# Minibinder variants against a Paenibacillaceae DUF402 protein

The target was a DUF402 domain-containing protein from Paenibacillaceae.

Target sequence: MSEFSESYHLKTDKQQIVVELIKGSNKQGYVFPEKNGWVTFILKGQAFNIDESIISLNPSVLIHYIYAEDHGWDLRIFNKSEIAFEYGCNWTEEIQIEKSHFDLYFLNELIISQGNSTDGIESLFDIDEDIFDLDEPPAFLIAQKLGLTYYEWLSEDYIDLSDLAENILLVD

Starting binder sequence: GEWVDVFAYVDPPRGGDVYVVALYDIDTGVSYRGAGYPDEDADPNTLTVTAYNDRNEELTATLDLDDWDFDDDDPVLVRVRR

This is the structural model for those sequences.
Amino acid sequence: MSEFSESYHLKTDKQQIVVELIKGSNKQGYVFPEKNGWVTFILKGQAFNIDESIISLNPSVLIHYIYAEDHGWDLRIFNKSEIAFEYGCNWTEEIQIEKSHFDLYFLNELIISQGNSTDGIESLFDIDEDIFDLDEPPAFLIAQKLGLTYYEWLSEDYIDLSDLAENILLVD
Amino acid sequence: GEWVDVFAYVDPPRGGDVYVVALYDIDTGVSYRGAGYPDEDADPNTLTVTAYNDRNEELTATLDLDDWDFDDDDPVLVRVRR
Repeated sequence: MSEFSESYHLKTDKQQIVVELIKGSNKQGYVFPEKNGWVTFILKGQAFNIDESIISLNPSVLIHYIYAEDHGWDLRIFNKSEIAFEYGCNWTEEIQIEKSHFDLYFLNELIISQGNSTDGIESLFDIDEDIFDLDEPPAFLIAQKLGLTYYEWLSEDYIDLSDLAENILLVD
Repeated sequence: GEWVDVFAYVDPPRGGDVYVVALYDIDTGVSYRGAGYPDEDADPNTLTVTAYNDRNEELTATLDLDDWDFDDDDPVLVRVRR
């Protein structure tokens, strides 16, 4: 059985901004407490692709984060409506890497703003078959560098909301 | 549209209704990933998925869940229409 996560992270200190984004996009979802200047949210009806209405209404920096244990991971970062970073890695069969927009300066600025080191960041995006021997996947290490808190196994399908902070908001 | 032969990997939901689907195009080696949802109003064994590759190009498949043995990880060969 494969584990997966699909989550959004908006650079803001207020959950209400994310509530308004989801409502404005005519979507439903769950909004997590602010941590480290990020507000995490997940949308009902996960698609493993970012919703265009979310991008068009994005007021800030938005991360779309996918991790599928048996299949790979994707990281997309938008500065308002414009793509600022886009990376995909697939390992369903052979390892495949796509760096369709690979602005390390933009990524490193976000990491530095969290007080974290950018040393070795590029090597986490260029992996081989040894990825499966690591204590933590590169996807989790990058999420930690970015200051994300809610990124591990985050999905409407099987998330146990009782184990998370009480301040999770439902947008219905 | 043209026909595309894919290896289709279907991961059953853990606690909800979401299937994780990976489609591997045998001819090009291009991989696609998406979420599949059963059609509650039609055939619950029919799964419709729109999957995306790393360039955001989509591939849509209609899958018969009876073709998978979820006790193993083997994919099923499926012909889909682009």

All structures and effects on binding described here came from computer prediction, and none was measured in a laboratory.

1. p.Ser31Val in the binder was predicted to strengthen binding relative to the starting design. Ser31, on the third strand, had lain against target Asn90 and hydrogen-bonded to it. Valine kept the contact without the bond, while binder Ala35 and Tyr52 gained contact with target Phe48. Valine favors strands and offers more nonpolar surface, which may have outweighed the lost bond. This mutant became the running best.

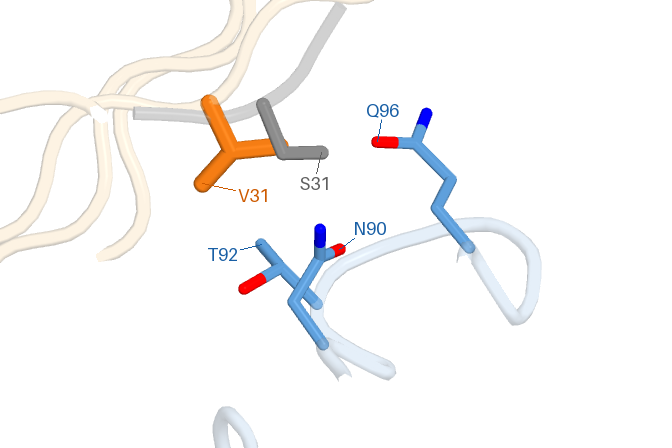
Close-up of p.Ser31Val, with the old side chain in gray, the new one in orange, and target Asn90, Thr92 and Gln96 in blue. These views use one predicted model apiece and draw its polar contacts as dashes; the discussion ignores those that don't recur across predictions.

2. Judged against the running best, the p.Asp11Ala mutant's predicted hold on the target was far looser. Binder Asp11, on the first strand, had hydrogen-bonded to target His71 despite lying near the like charge of target Asp70. Alanine made no lasting contact, and the binder shifted position. The polar interaction was probably worth more than any relief from repulsion.

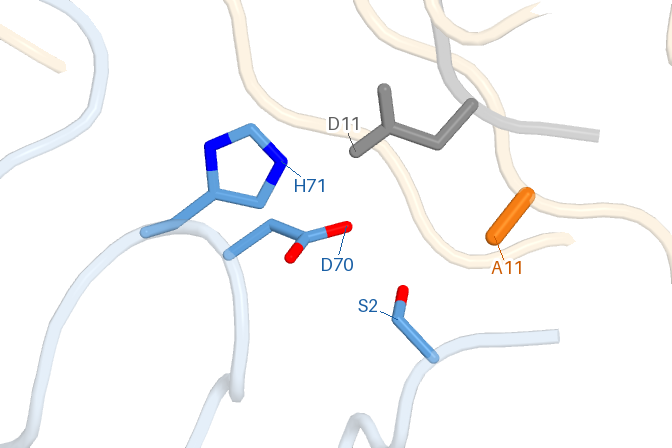
The p.Asp11Ala site with target Ser2, Asp70 and His71.

3. For the p.Asp11His mutant, computed binding was weaker than that of the running best. Histidine retained the hydrogen bond to target His71 and rested against both that residue and target Phe4. Elsewhere, binder Ala22 lost contact with target Thr92, and binder Tyr52 with target Phe48. Keeping a hydrogen bond may explain why histidine cost less than alanine, though its larger ring apparently fitted less well than aspartate.

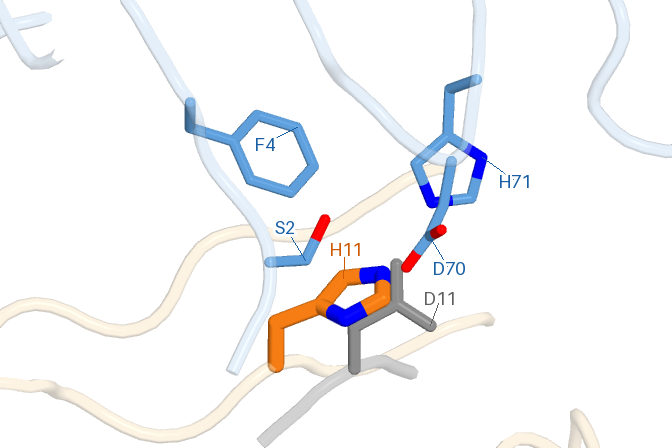
The p.Asp11His site with target Ser2, Phe4, Asp70 and His71.

4. Predicted binding with p.Tyr9Lys/p.Gly34Asp worsened sharply. Binder Tyr9, on the first strand, had lain against target His71 and Thr92 and hydrogen-bonded to target Glu93. Binder Gly34, on the third strand, had only grazed target Phe48. The mutant could not be placed reliably, so its contacts were unknown. Either removing the aromatic ring or putting a charge near the phenylalanine could have been responsible.

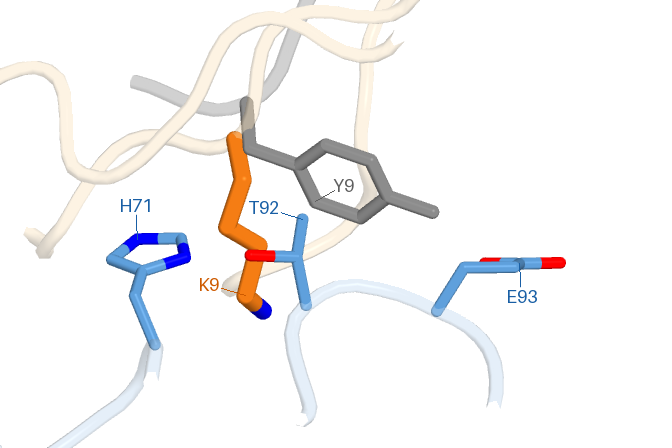
p.Tyr9Lys overlaid on the earlier design's pose, with target His71, Thr92 and Glu93.

5. p.Arg33His/p.Asn56Leu in the binder was predicted to weaken binding greatly. Arg33, on the third strand, had rested on target Phe48 and formed a salt bridge with target Asp74. Binder Asn56, on the fifth strand, had hydrogen-bonded to the backbone of target Ile50. No dependable arrangement emerged for the mutant. Histidine is shorter than arginine and mostly neutral, and leucine's side chain cannot hydrogen-bond, so both mutations may have contributed.

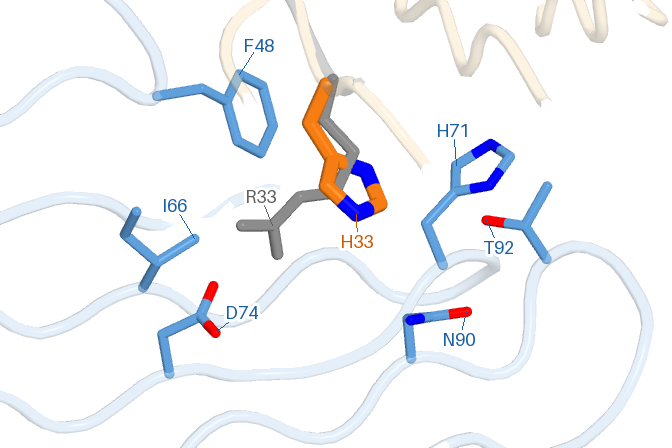
p.Arg33His overlaid on the earlier design's pose, with target residues including Phe48, His71 and Asp74.

6. Compared with the running best, the p.Tyr9Trp/p.Tyr24Glu mutant had a much looser modelled hold. Tryptophan still touched target Thr92 but lost the contact with target His71 and the hydrogen bond to Glu93. Binder Tyr24, on the second strand, had lain along target Glu93 and Glu94, hydrogen-bonding to the latter, whereas glutamate found no stable partner. Repulsion from that acidic loop was plausible, but its share could not be separated from the tryptophan's.

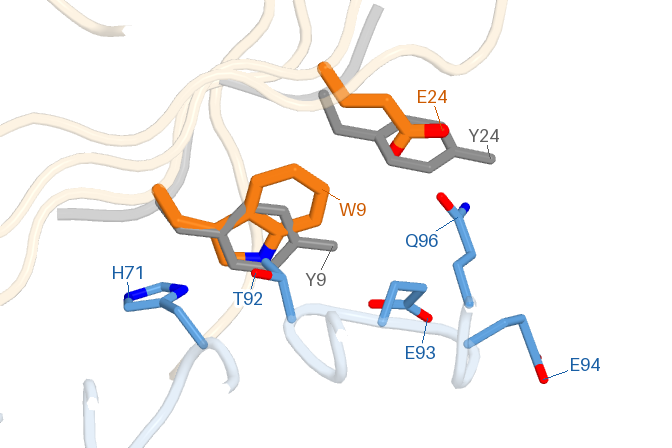
The p.Tyr9Trp/p.Tyr24Glu sites with target His71, Thr92, Glu93, Glu94 and Gln96.

7. In the case of p.Asp17Thr/p.Ala22Leu, predicted binding was far weaker than that of the running best. Threonine at binder loop position 17 removed a like charge near target Asp157, but the backbone hydrogen bond to that residue also disappeared. On the second strand, binder Ala22 had touched target His71 and Thr92, while leucine touched only His71. Binder Tyr24 also lost its grip on target Glu94. Crowding by leucine was one possible cause, although neither mutation was tried alone.

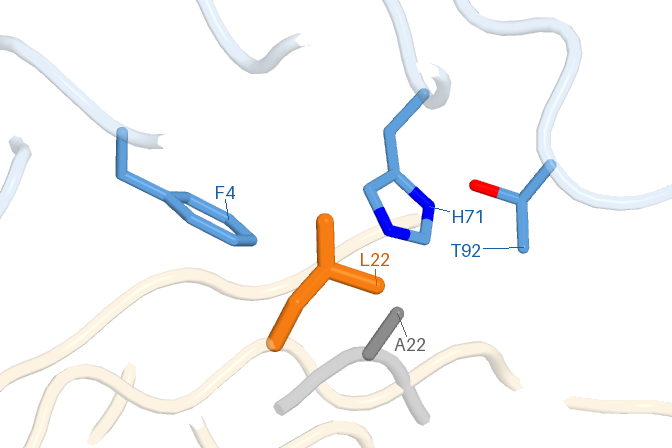
The p.Ala22Leu site with target Phe4, His71 and Thr92.

8. Computed binding with p.Pro13Ala/p.Asn56Asp fell steeply. Binder Pro13, in a loop, had made no consistent target contact, whereas binder Asn56 had bonded to the backbone of target Ile50. The mutant's placement was too uncertain to read contacts from. Alanine may have loosened the loop, or aspartate may have failed to replace asparagine as a hydrogen-bond donor.

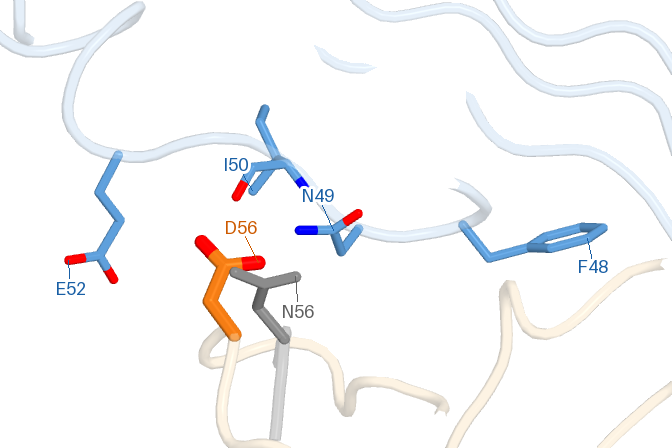
p.Asn56Asp overlaid on the earlier design's pose, with target Phe48, Asn49, Ile50 and Glu52.

9. p.Arg33Gly in the binder severely weakened predicted binding. No trustworthy complex was obtained. Glycine has no side chain to cover target Phe48 or pair with target Asp74, and it can also destabilize a strand. As a single mutation, it suggested that Arg33 mattered in its own right.

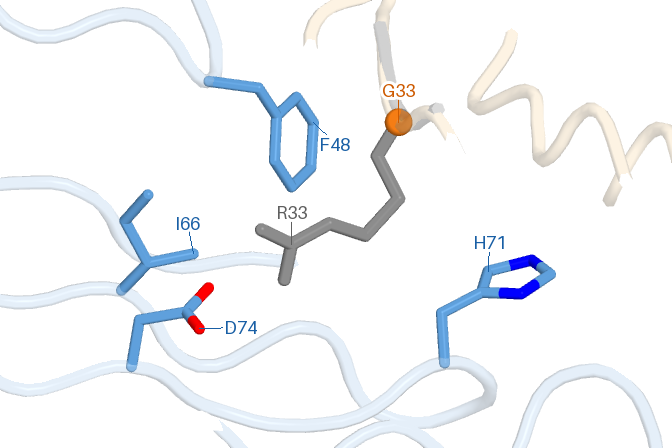
p.Arg33Gly overlaid on the earlier design's pose, with target Phe48, Ile66, His71 and Asp74.

10. Set against the running best, the p.Asp11Ile mutant's expected hold was far looser. Its position on the target remained unresolved, but isoleucine's side chain could not have supplied aspartate's hydrogen bond to target His71. Both nonpolar replacements at binder position 11 thus fared worse than histidine, pointing to a need for a polar group there.

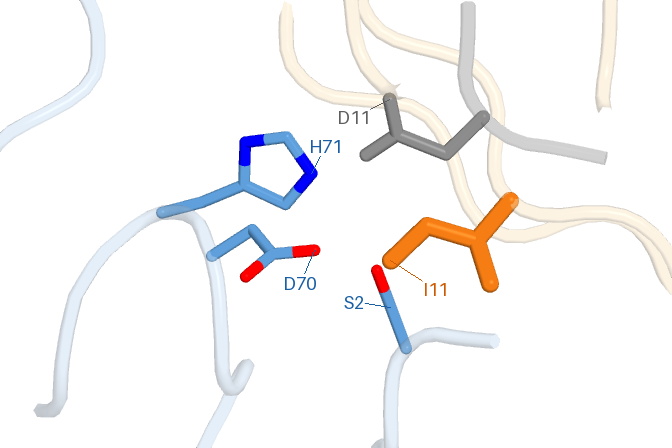
The p.Asp11Ile site with target Ser2, Asp70 and His71.

11. For the p.Val18Thr mutant, modelled binding was weaker than that of the running best. Binder Val18, in a loop, had leaned on target Asp157 and made a backbone hydrogen bond to it. Threonine kept that bond, added another to Asp157 and leaned on target Phe4 instead. These local contacts did not explain the decline. Lost packing between binder Tyr24 and target Glu94, and between binder Tyr52 and target Phe48, may have mattered more.

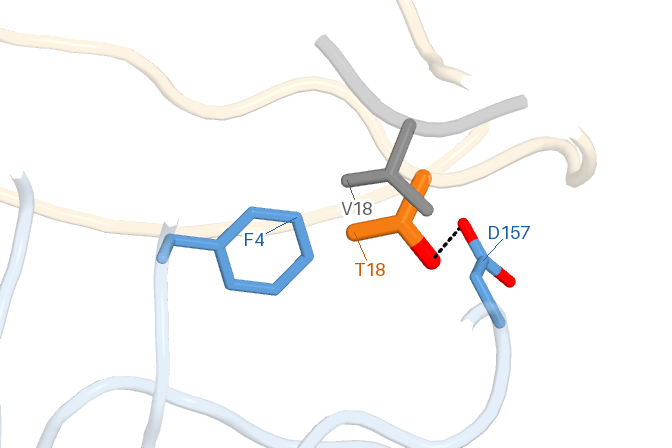
The p.Val18Thr site with target Phe4 and Asp157.

12. Predicted binding with p.Gly15Asn improved. Binder Gly15, in the same loop, had only brushed target Tyr158. Asparagine hydrogen-bonded to target Glu3 through both backbone and side chain, and neighboring binder Arg14 settled against that glutamate. These contacts probably helped fasten the loop to the target's N-terminal segment. The mutation joined p.Ser31Val in the running best.

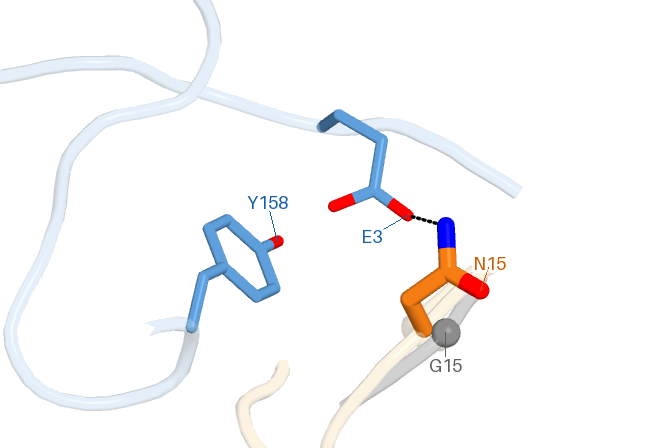
The p.Gly15Asn site with target Glu3 and Tyr158.

13. p.Tyr24Leu in the binder was computed to weaken binding drastically. The mutant had no well-defined position on the target. Leucine lacks both the flat ring that had lain along target Glu93 and Glu94 and the hydroxyl that could bond to Glu94. Together with the earlier glutamate mutant, this suggested that neither hydrophobic bulk nor polarity alone could stand in for tyrosine.

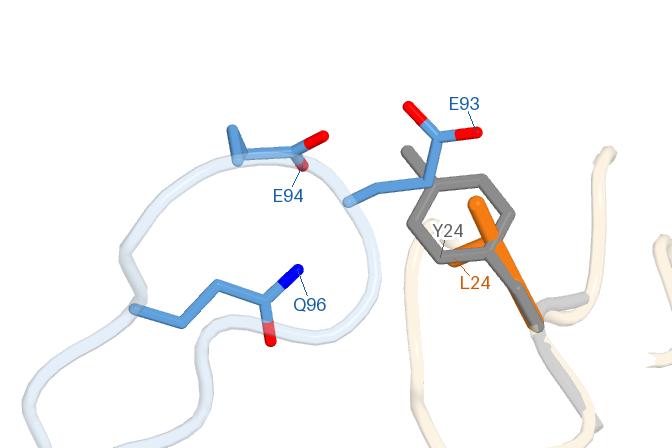
p.Tyr24Leu overlaid on the earlier design's pose, with target Glu93, Glu94 and Gln96.

14. Relative to the running best, the p.Asp54Ser mutant's predicted hold was much looser. Serine at this binder loop position preserved the backbone hydrogen bond to target Arg76 and removed a like charge near target Glu98, so the local contacts offered no explanation. The binder as a whole moved, however, and its Asp11 lost contact with target Ser2 and the hydrogen bond to target His71.

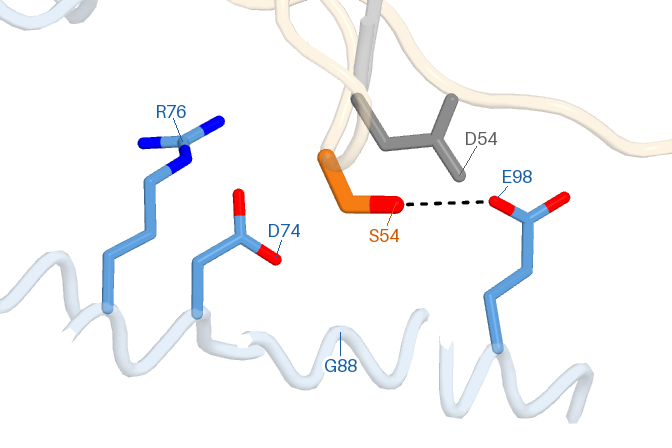
The p.Asp54Ser site with target Asp74, Arg76, Gly88 and Glu98.

15. In the case of p.Phe7Lys/p.Pro13Thr, predicted binding was stronger than that of the running best. Binder Phe7, on the first strand, had scarcely reached target Glu93, whereas lysine formed a salt bridge with it. Binder Pro13 had skimmed target Met1, Ser2 and Glu3, while threonine rested on target Phe4 and hydrogen-bonded to target Asp157. Binder Asp11 exchanged its bond to target His71 for one to the backbone of target Met1. Charge pairing, better loop anchoring or both may have helped, and the two mutations were carried forward together.

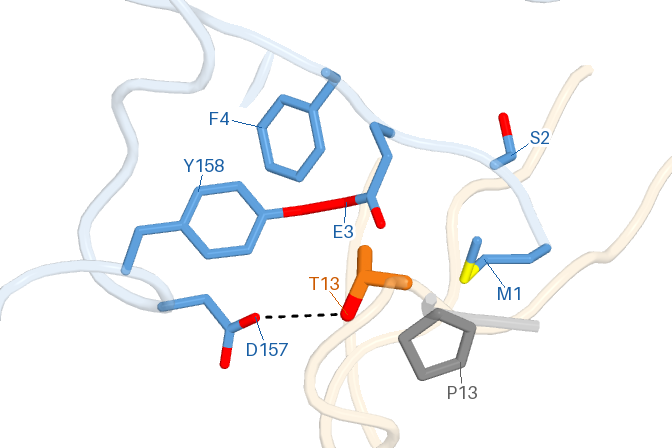
The p.Pro13Thr site with target Met1, Ser2, Glu3, Phe4, Asp157 and Tyr158.

The best design overall carried p.Phe7Lys/p.Pro13Thr/p.Gly15Asn/p.Ser31Val. It was predicted to bind far better than the starting design, and its interface was modelled with confidence.

Final binder sequence: GEWVDVKAYVDPTRNGDVYVVALYDIDTGVVYRGAGYPDEDADPNTLTVTAYNDRNEELTATLDLDDWDFDDDDPVLVRVRR

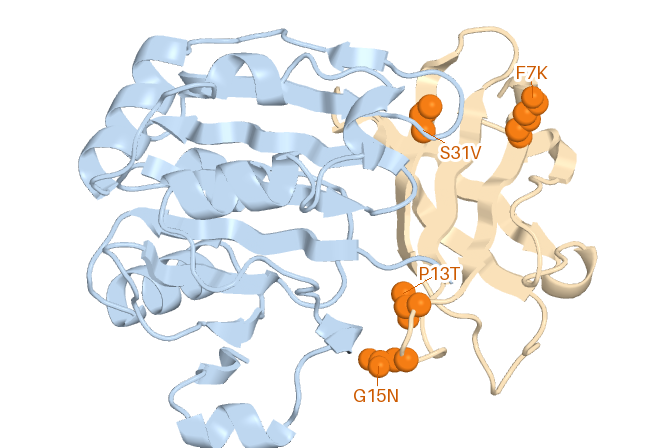
The whole final complex, with the target in pale blue, the binder in pale orange and the side chains that differ from the start as orange spheres.

The predictions favored a binder that met this acidic surface with tyrosines and well-placed positive charges. On the strands, that meant binder Tyr24 and probably Tyr9 against the target's Thr92–Glu94 loop, binder Arg33 spanning target Phe48 and Asp74, and valine at binder position 31 against target Asn90. Binder Lys7, facing target Glu93, and Thr13, facing target Phe4 and Asp157, were favored as a pair.

Near the target's N-terminus and its Asp157, the predictions preferred hydrogen-bonding aspartate at binder position 11, valine at 18 and asparagine at 15, although that asparagine ended up against target Tyr158 instead of bonding to Glu3. They disfavored nonpolar residues at binder position 11, loss of Tyr24 or Arg33, and replacing Asp11 or Asp54 merely because a like charge lay nearby. Support for keeping the binder's small Ala22 and hydrogen-bonding Asn56 was less direct, since each was changed only alongside another residue.